The target was a HAD domain-containing protein from unclassified Butyrivibrio.

Target sequence: MGKVIFLDIDGVLNSNFWNADHQREISDGKYIDTEKVRLLSKLVKKAEAEIILHSGWRFWFDTDLKPLRSEAGYLAELLKKEEMQSFGLQRMMES

Starting minibinder sequence: NNSIEIYTLIPPPPKDASEAEKRLALRGMKRRIARYLKSYKNLKQNSVKVIRDDGDEVEFEVIVSDKDKPDVEETYTVIFFKLNQ

In silico complex, binder last:
């Protein structure tokens, strides 16, 4: 049985309060809530599931999961710290 | 059972949410399920039913079909974990 976690970032791993400063302050990890990442870690361990990043943040990673922006770099660092470094980007559908 | 388990995370509705707000949150979760199924395996969501809604999780039974084979249905389990504890 396959187990998949579809991970969104905005509104899930950060506070998604709208204002112009919020849009400019999604940098250097200021808007990733580390307690939410720890909760995600508990879920991943409990479910033994793979993670698929299903978020607009997927555009900030290349196909080798190298971050293209500092915000993605911080997210990747936090995920690695929780042993979740092997996440996927939203998969292409195979038919 | 040959279901696939899909998990995701949401902020929960406030504990003092009205019945209307609870219905909106449920509708939003069902909409997210449809998006995940479409993007994951290009599946059509035929029905969705709440199995369990406790303080930590909302579990759905979701009947799906491949858009290319609409008469062949499968049962998926989708679980929303509430992160704002």
């Amino acid at each position: 049985m396959g187990k998949v976690i579809f991970l969104d970032i905005d509104g899930v791993l950060n506070s998604n309060f709208w204002n112009a400063d919020h849009q400019r302050e999604i940098s250097d990890g200021k808007y990733i809530d580390t307690e939410k990442v720890r909760l995600l870690s508990k879920l991943v361990k409990k479910a033994e599931a793979e993670i698929i990043l299903h978020s607009g943040w997927r555009f900030w990673f290349d196909t080798d999961l190298k971050p293209l922006r500092s915000e993605a770099g911080y997210l990747a660092e936090l995920l690695k710290k929780e042993e979740m470094q092997s996440f996927g980007l939203q998969r292409m559908m195979e038919s | 059972n040959n279901s696939i388990e899909i998990y995701t995370l949401i902020p929960p509705p406030p504990k003092d949410a009205s019945e209307a707000e609870k219905r909106l949150a449920l509708r939003g979760m069902k909409r997210r399920i449809a998006r995940y199924l479409k993007s994951y395996k290009n599946l059509k969501q035929n029905s969705v039913k709440v199995i369990r809604d406790d303080g930590d999780e909302v579990e759905f039974e979701v009947i799906v079909s491949d858009k290319d084979k609409p008469d062949v249905e499968e049962t998926y389990t989708v679980i929303f974990f509430k992160l704002n504890q």

All structures and binding outcomes described here came from computational prediction, not from measurement.

## Mutant 1: E5S and K41Y

The starting design received E5S and K41Y and became a poorer predicted binder. E5, on the binder's first strand, had lain against target M1 and K3 and formed backbone hydrogen bonds with target G2 and V4. Loop residue K41 had no lasting contact. Serine may have supported the strand pairing less well, but the mutant could not be placed reliably, and the starting design remained the parent.

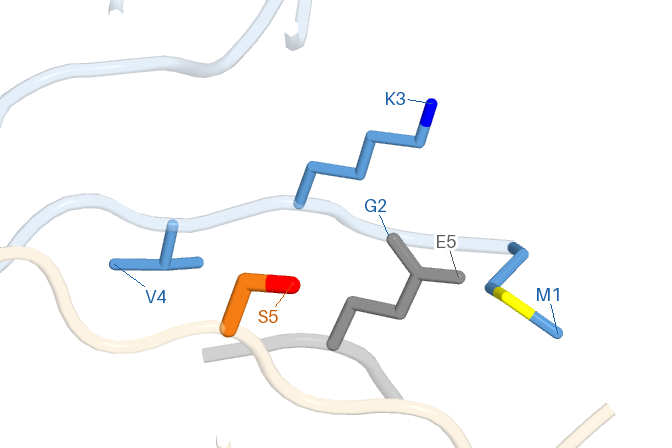
E5S laid onto the parent's pose near target M1, G2, K3 and V4, with the old side chain gray, the new one orange and target residues blue. Each close-up shows one of several predicted models, with close polar atoms joined by dashes; only those that persist from model to model count as bonds in the text.

## Mutant 2: I10L and P11N

Together, I10L and P11N were predicted to be advantageous. Strand position 10 made no regular contact with either side chain. In the following loop, P11 had only grazed target G11, whereas N11 touched target V12 and K36 and hydrogen-bonded to the V12 backbone and to K36. Asparagine offers donors and an acceptor that proline's ring lacks, a plausible source of the gain.

The binder also shifted. Its L9 reached target I5 and L7, its R35 formed a salt bridge with target D8, and its E5 lost the backbone pairing. This mutant became the parent.

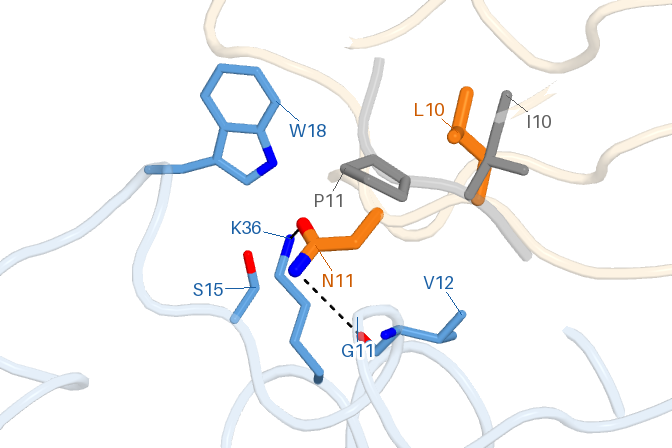
P11N and I10L with target G11, V12, S15, W18 and K36.

## Mutant 3: E21L and G28L

Two substitutions in the binder's helix, E21L and G28L, gave a better predicted binder. E21 had rested on target F17, and G28 had no persistent partner. Now L21 lay against target W18 and L28 covered F17, while binder N11 and the P12 backbone gained hydrogen bonds to W18. Leucine probably suited these aromatic rings better than a charged side chain or none at all. Both substitutions were carried forward.

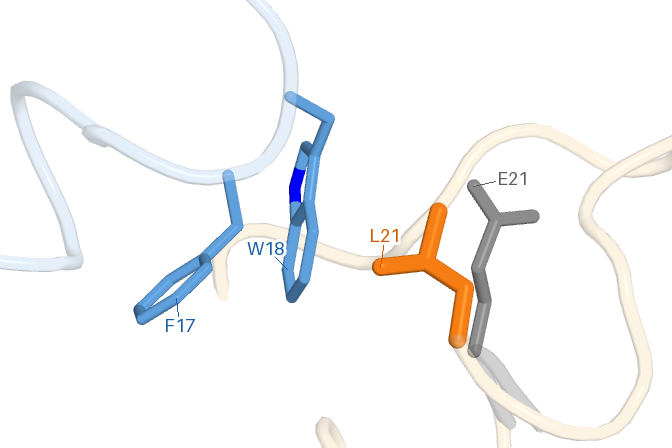
E21L beside target F17 and W18.

## Mutant 4: A25Y and E57T

The combination of A25Y and E57T was predicted to be severely damaging. Helix residue A25 had sat against target W18, while E57, on the third strand, had no regular contact. Tyrosine may have been too large for a space that a methyl group filled, although no dependable pose emerged to show this. The parent was kept.

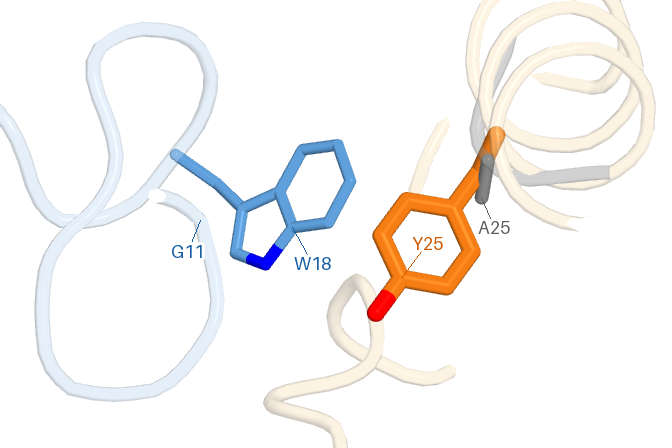
A25Y laid onto the parent's pose near target G11 and W18.

## Mutant 5: I6G and I33V

With I6G and I33V, the design was a much poorer predicted binder. Strand residue I6 had leaned on target F6, but glycine only brushed F6 and V4. Helix position 33 stayed out of the interface. Binder L9 also lost target L7 and L43, though it gained V12. Glycine probably both removed a hydrophobic contact and loosened the strand. Neither substitution was retained.

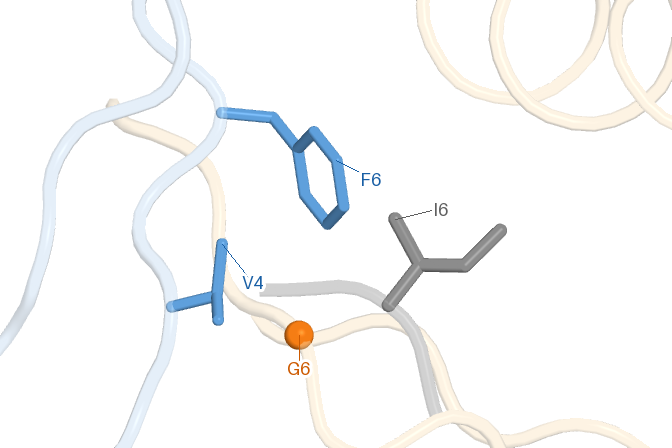
I6G next to target V4 and F6.

## Mutant 6: I6G and S39L

Pairing I6G with S39L was predicted to be highly damaging. G6 lost the contact with target F6, and helix position 39 exchanged target M92 for M93 on becoming leucine. A second large loss with I6G pointed to a need for that side chain, though S39L could have contributed. The parent stood.

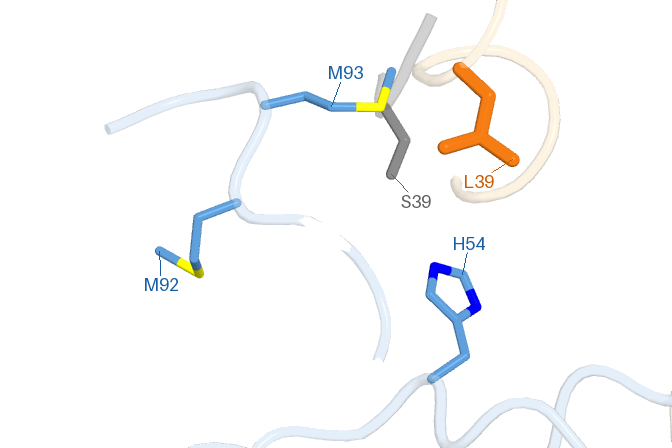
S39L with target H54, M92 and M93.

## Mutant 7: A25Y and S39L

A25Y and S39L together yielded a far poorer predicted binder, which was set aside. The parent's A25 and S39 had touched target W18 and M92, respectively, and the mutant had no trustworthy pose. Both substitutions added bulk at small interface residues, so crowding was plausible, but neither was ever tested alone.

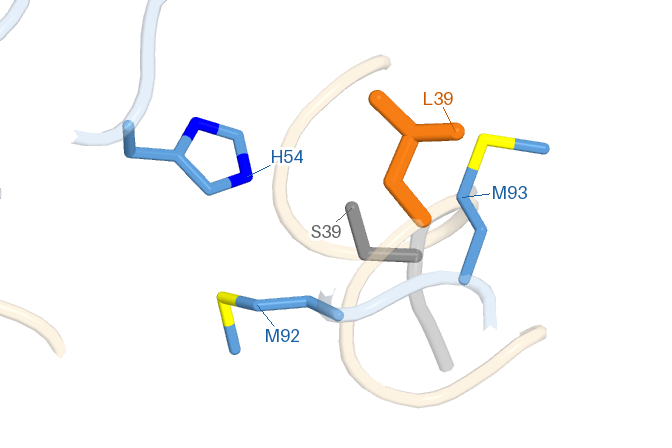
S39L laid onto the parent's pose near target H54, M92 and M93.

## Mutant 8: L9V and N11F

The substitutions L9V and N11F were predicted to be strongly damaging. Strand residue L9 had reached a hydrophobic patch formed by target I5, L7, L40 and L43, whereas the shorter valine touched only target V12. F11 lay against target W18 and K36 and kept its backbone hydrogen bond to W18, but lost asparagine's side-chain bonds to both. Reach at position 9 and polarity at position 11 may each have mattered. The parent was unchanged.

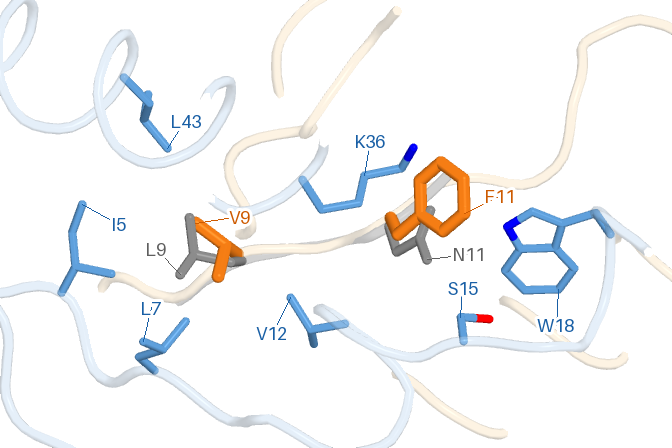
N11F and L9V among target I5, L7, V12, W18, K36 and L43.

## Mutant 9: S39F and K82V

A much poorer predicted binder resulted from S39F and K82V. F39 met target Q90 in place of M92, and position 82, on the fourth strand, lost its faint contact with target L43. These modest changes did not explain so large a decline, although every mutant that enlarged S39 fared badly. The pair was dropped.

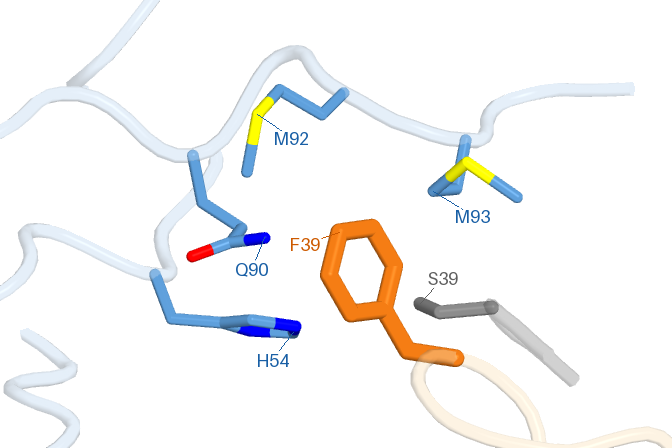
S39F near target H54, Q90, M92 and M93.

## Mutant 10: Y7A and L21E

Introducing Y7A and L21E was predicted to be severely damaging. Y7 had lain across target K3 and I5 while its backbone paired with target F6, and L21 had covered target W18. Removing the ring and restoring a charge probably weakened two separate nonpolar contacts, but the mutant's placement was too uncertain to tell. The parent was retained.

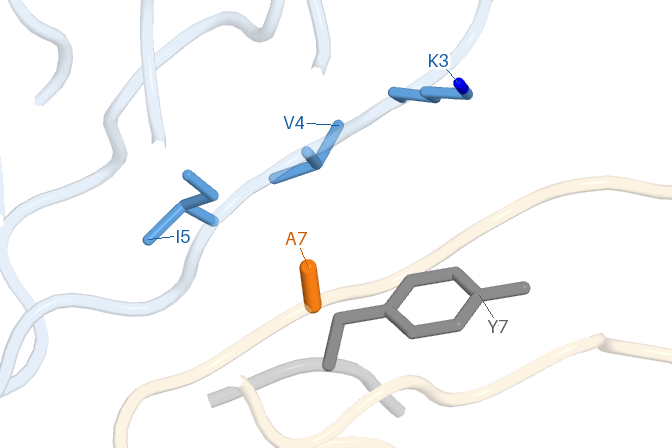
Y7A with target K3, V4 and I5.

## Mutant 11: T8G and N11P

The mutant carrying T8G and N11P was a far poorer predicted binder. Strand residue T8 had hydrogen-bonded to the backbone of target F6, which glycine merely grazed. P11 gave up asparagine's bonds to target W18 and K36 and only skimmed target G11. The binder shifted, regaining the pairing of its E5 with target V4 while its P12 and P13 lost W18. That pairing apparently could not replace the lost contacts, and the mutant was discarded.

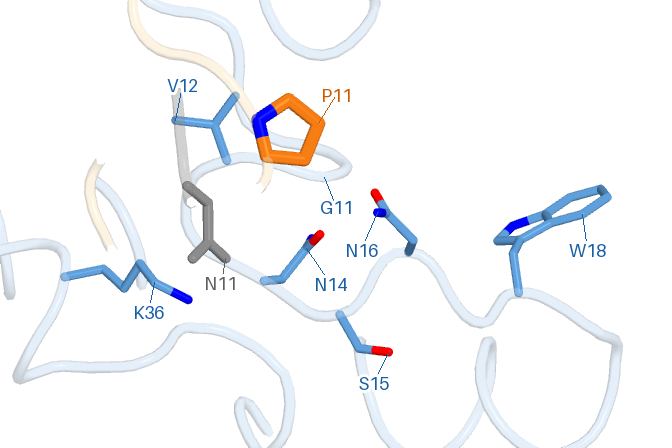
N11P with target G11, V12, S15, W18 and K36.

## Mutant 12: P12Q and R35Y

P12Q with R35Y was predicted to be very damaging, leaving the parent in place. The backbone of loop residue P12 had hydrogen-bonded to target W18, and helix residue R35 had formed a salt bridge with target D8. Glutamine may have relaxed a loop that proline held in shape, and tyrosine carried no positive charge. Without a credible pose, the cause remained open.

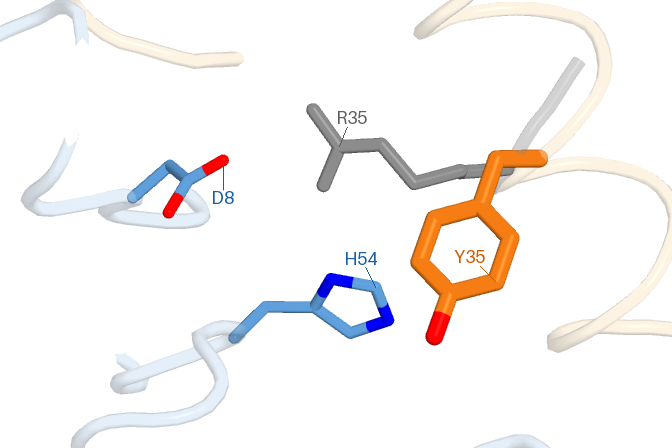
R35Y laid onto the parent's pose near target D8 and H54.

## Mutant 13: T8L and L9E

Changing adjacent strand residues, T8L and L9E, produced a much poorer predicted binder with no reliable pose. Leucine lacked the hydroxyl that T8 had offered to the target F6 backbone. Glutamate put a charge where L9 had nestled among target I5, L7, L40 and L43, and burying it would probably have been costly. Neither substitution was kept.

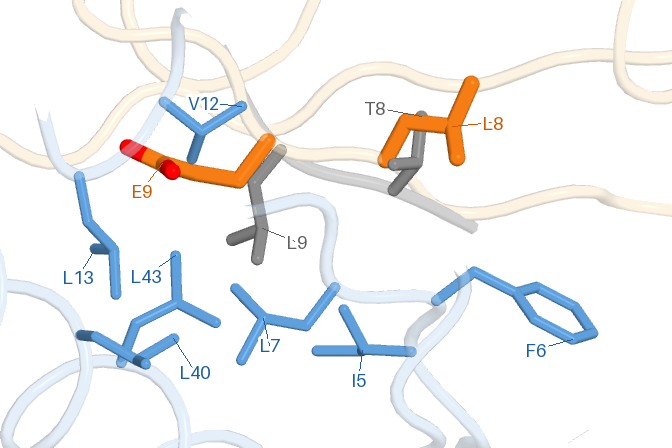
L9E and T8L laid onto the parent's pose near target I5, F6, L7, L40 and L43.

## Mutant 14: Y36L and K41H

The pair Y36L and K41H was predicted to be advantageous. Helix residue L36 touched target F6 and H54, as tyrosine had, and H41 stayed clear of the target, as lysine had. The gains appeared elsewhere: binder R32 hydrogen-bonded to the backbones of target F6 and H54, and binder L9 added target V12. The smaller leucine may have let R32 settle closer, though its effect was not separated from that of K41H. This mutant became the new parent.

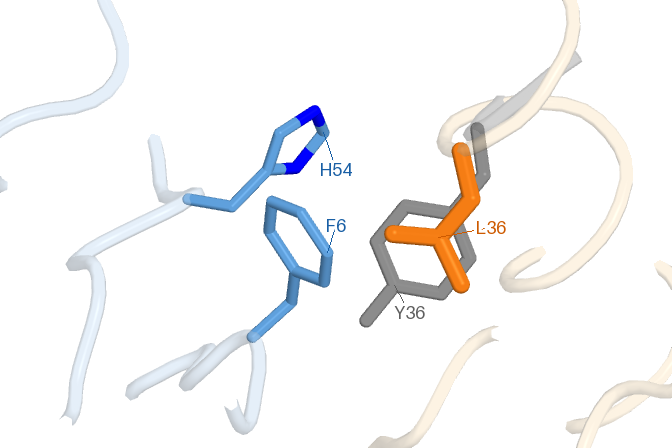
Y36L against target F6 and H54.

## Mutant 15: F81D and K82E

Two acidic substitutions on the fourth strand, F81D and K82E, made a far poorer predicted binder. F81 had covered target K3, I5 and L43, while K82 had only skimmed L43. Aspartate was probably ill suited to this largely nonpolar surface, but no convincing pose was obtained. The parent stayed.

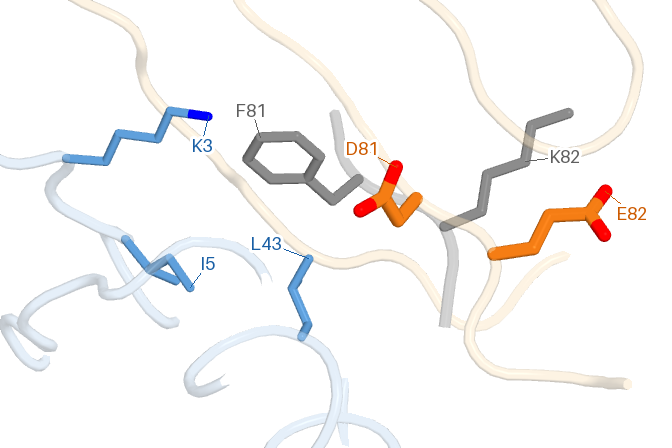
F81D and K82E laid out near target K3, I5 and L43.

## Mutant 16: N11M and F81L

N11M and F81L were jointly predicted to be damaging. M11 still touched target K36 and kept the backbone bond to target W18, but lost the hydrogen bonds to target V12 and K36. L81 retained target I5 and L43 but not K3, and binder L83 lost its backbone bond to K36. Nonpolar replacements thus seemed to preserve only part of the interface, and they were not adopted.

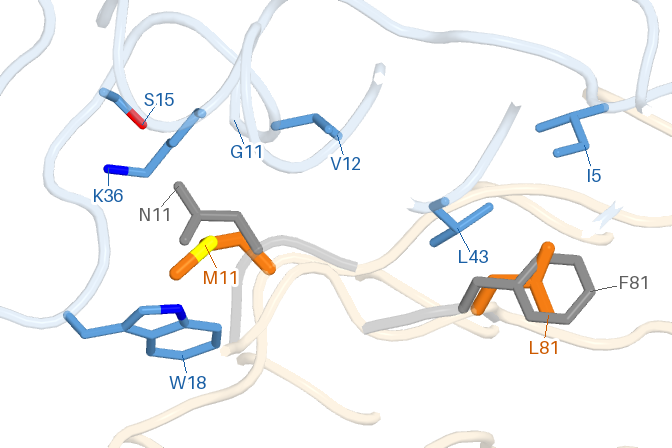
N11M and F81L with target I5, V12, W18, K36 and L43.

## Mutant 17: N11L and R32I

With N11L and R32I, the design became a much poorer predicted binder and could not be positioned with confidence. N11 had hydrogen-bonded to target V12, W18 and K36. Helix residue R32 had formed a salt bridge with target D8 and hydrogen bonds with target F6 and H54. Aliphatic side chains could sustain neither network, which probably explained the loss. The parent was kept.

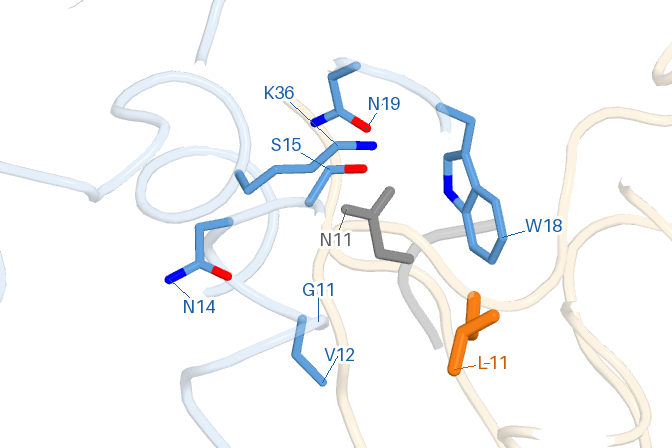
N11L laid onto the parent's pose near target V12, S15, W18 and K36.

## Mutant 18: L21V and R35E

L21V and R35E were predicted to be tolerated, with little change either way. V21 still touched target W18. E35 replaced the salt bridge to target D8 with a nearby like charge, and binder R32 lost its bond to the target F6 backbone. The R35 salt bridge therefore appeared dispensable, perhaps because R32 also engaged D8. With no gain, the parent was retained.

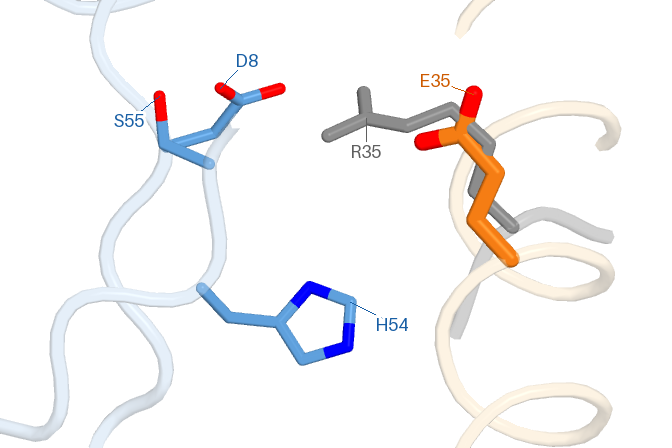
R35E near target D8, H54 and S55.

## Mutant 19: R35G and L83F

The substitutions R35G and L83F were predicted to be highly damaging, and no dependable pose was found. Loop residue L83 had fitted against target K36, L39 and L40, with a backbone hydrogen bond to K36, and phenylalanine may have crowded this site. Since R35E had been tolerated, losing the salt bridge to target D8 was an unlikely sole cause, though glycine could have destabilized the helix. The mutant was not carried forward.

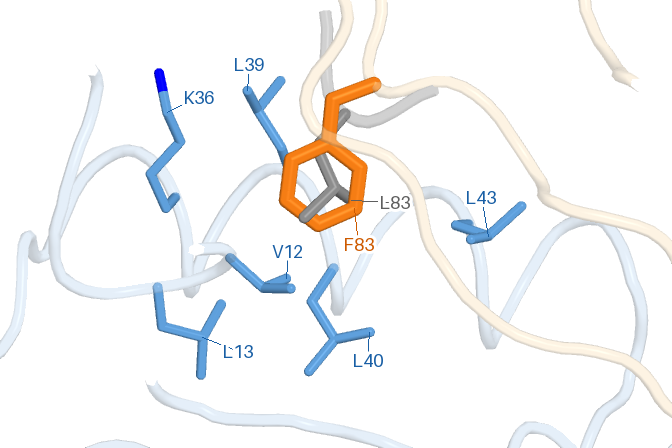
L83F laid onto the parent's pose near target V12, K36, L39 and L40.

## What the target asks of a binder

The best design was mutant 14, carrying I10L, P11N, E21L, G28L, Y36L and K41H. It was a far better predicted binder than the starting design, with a confidently modelled interface.

Final sequence: NNSIEIYTLLNPPPKDASEALKRLALRLMKRRIARLLKSYHNLKQNSVKVIRDDGDEVEFEVIVSDKDKPDVEETYTVIFFKLNQ

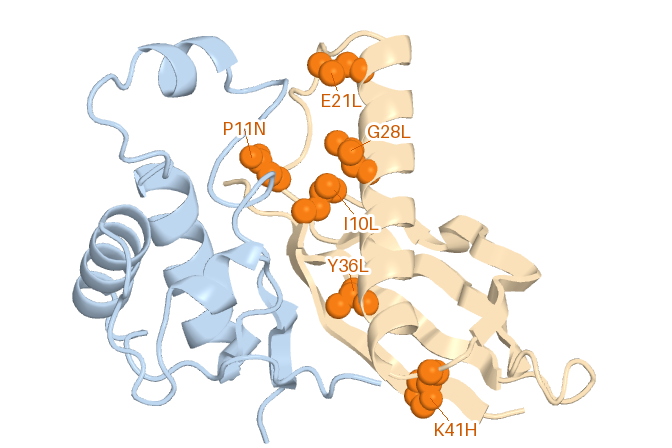
The final complex, with the target pale blue, the binder pale orange and side chains that differ from the start as orange spheres.

Because substitutions came in pairs, preferences at single positions remained inferences. The predictions favored a binder strand paired with the target F6 backbone through Y7 and T8, with hydrophobic I6 against the F6 ring. They favored L9, F81 and L83 over the nonpolar surface around target I5, L7, L39, L40 and L43. On the binder's helix, they favored leucine or valine at 21 and a small residue at 25 against target W18, leucines at 24 and 28 against target F17, and leucine at 36 against target F6 and H54.

The favored polar anchors were binder N11, bonding to target V12, W18 and K36, and binder R32, engaging target D8, F6 and H54. The charge at binder position 35 seemed to matter less. The predictions argued against glycine in the first strand, acidic residues at 9 or 81, nonpolar replacements for N11 or R32, and added bulk at 25, 39 or 83.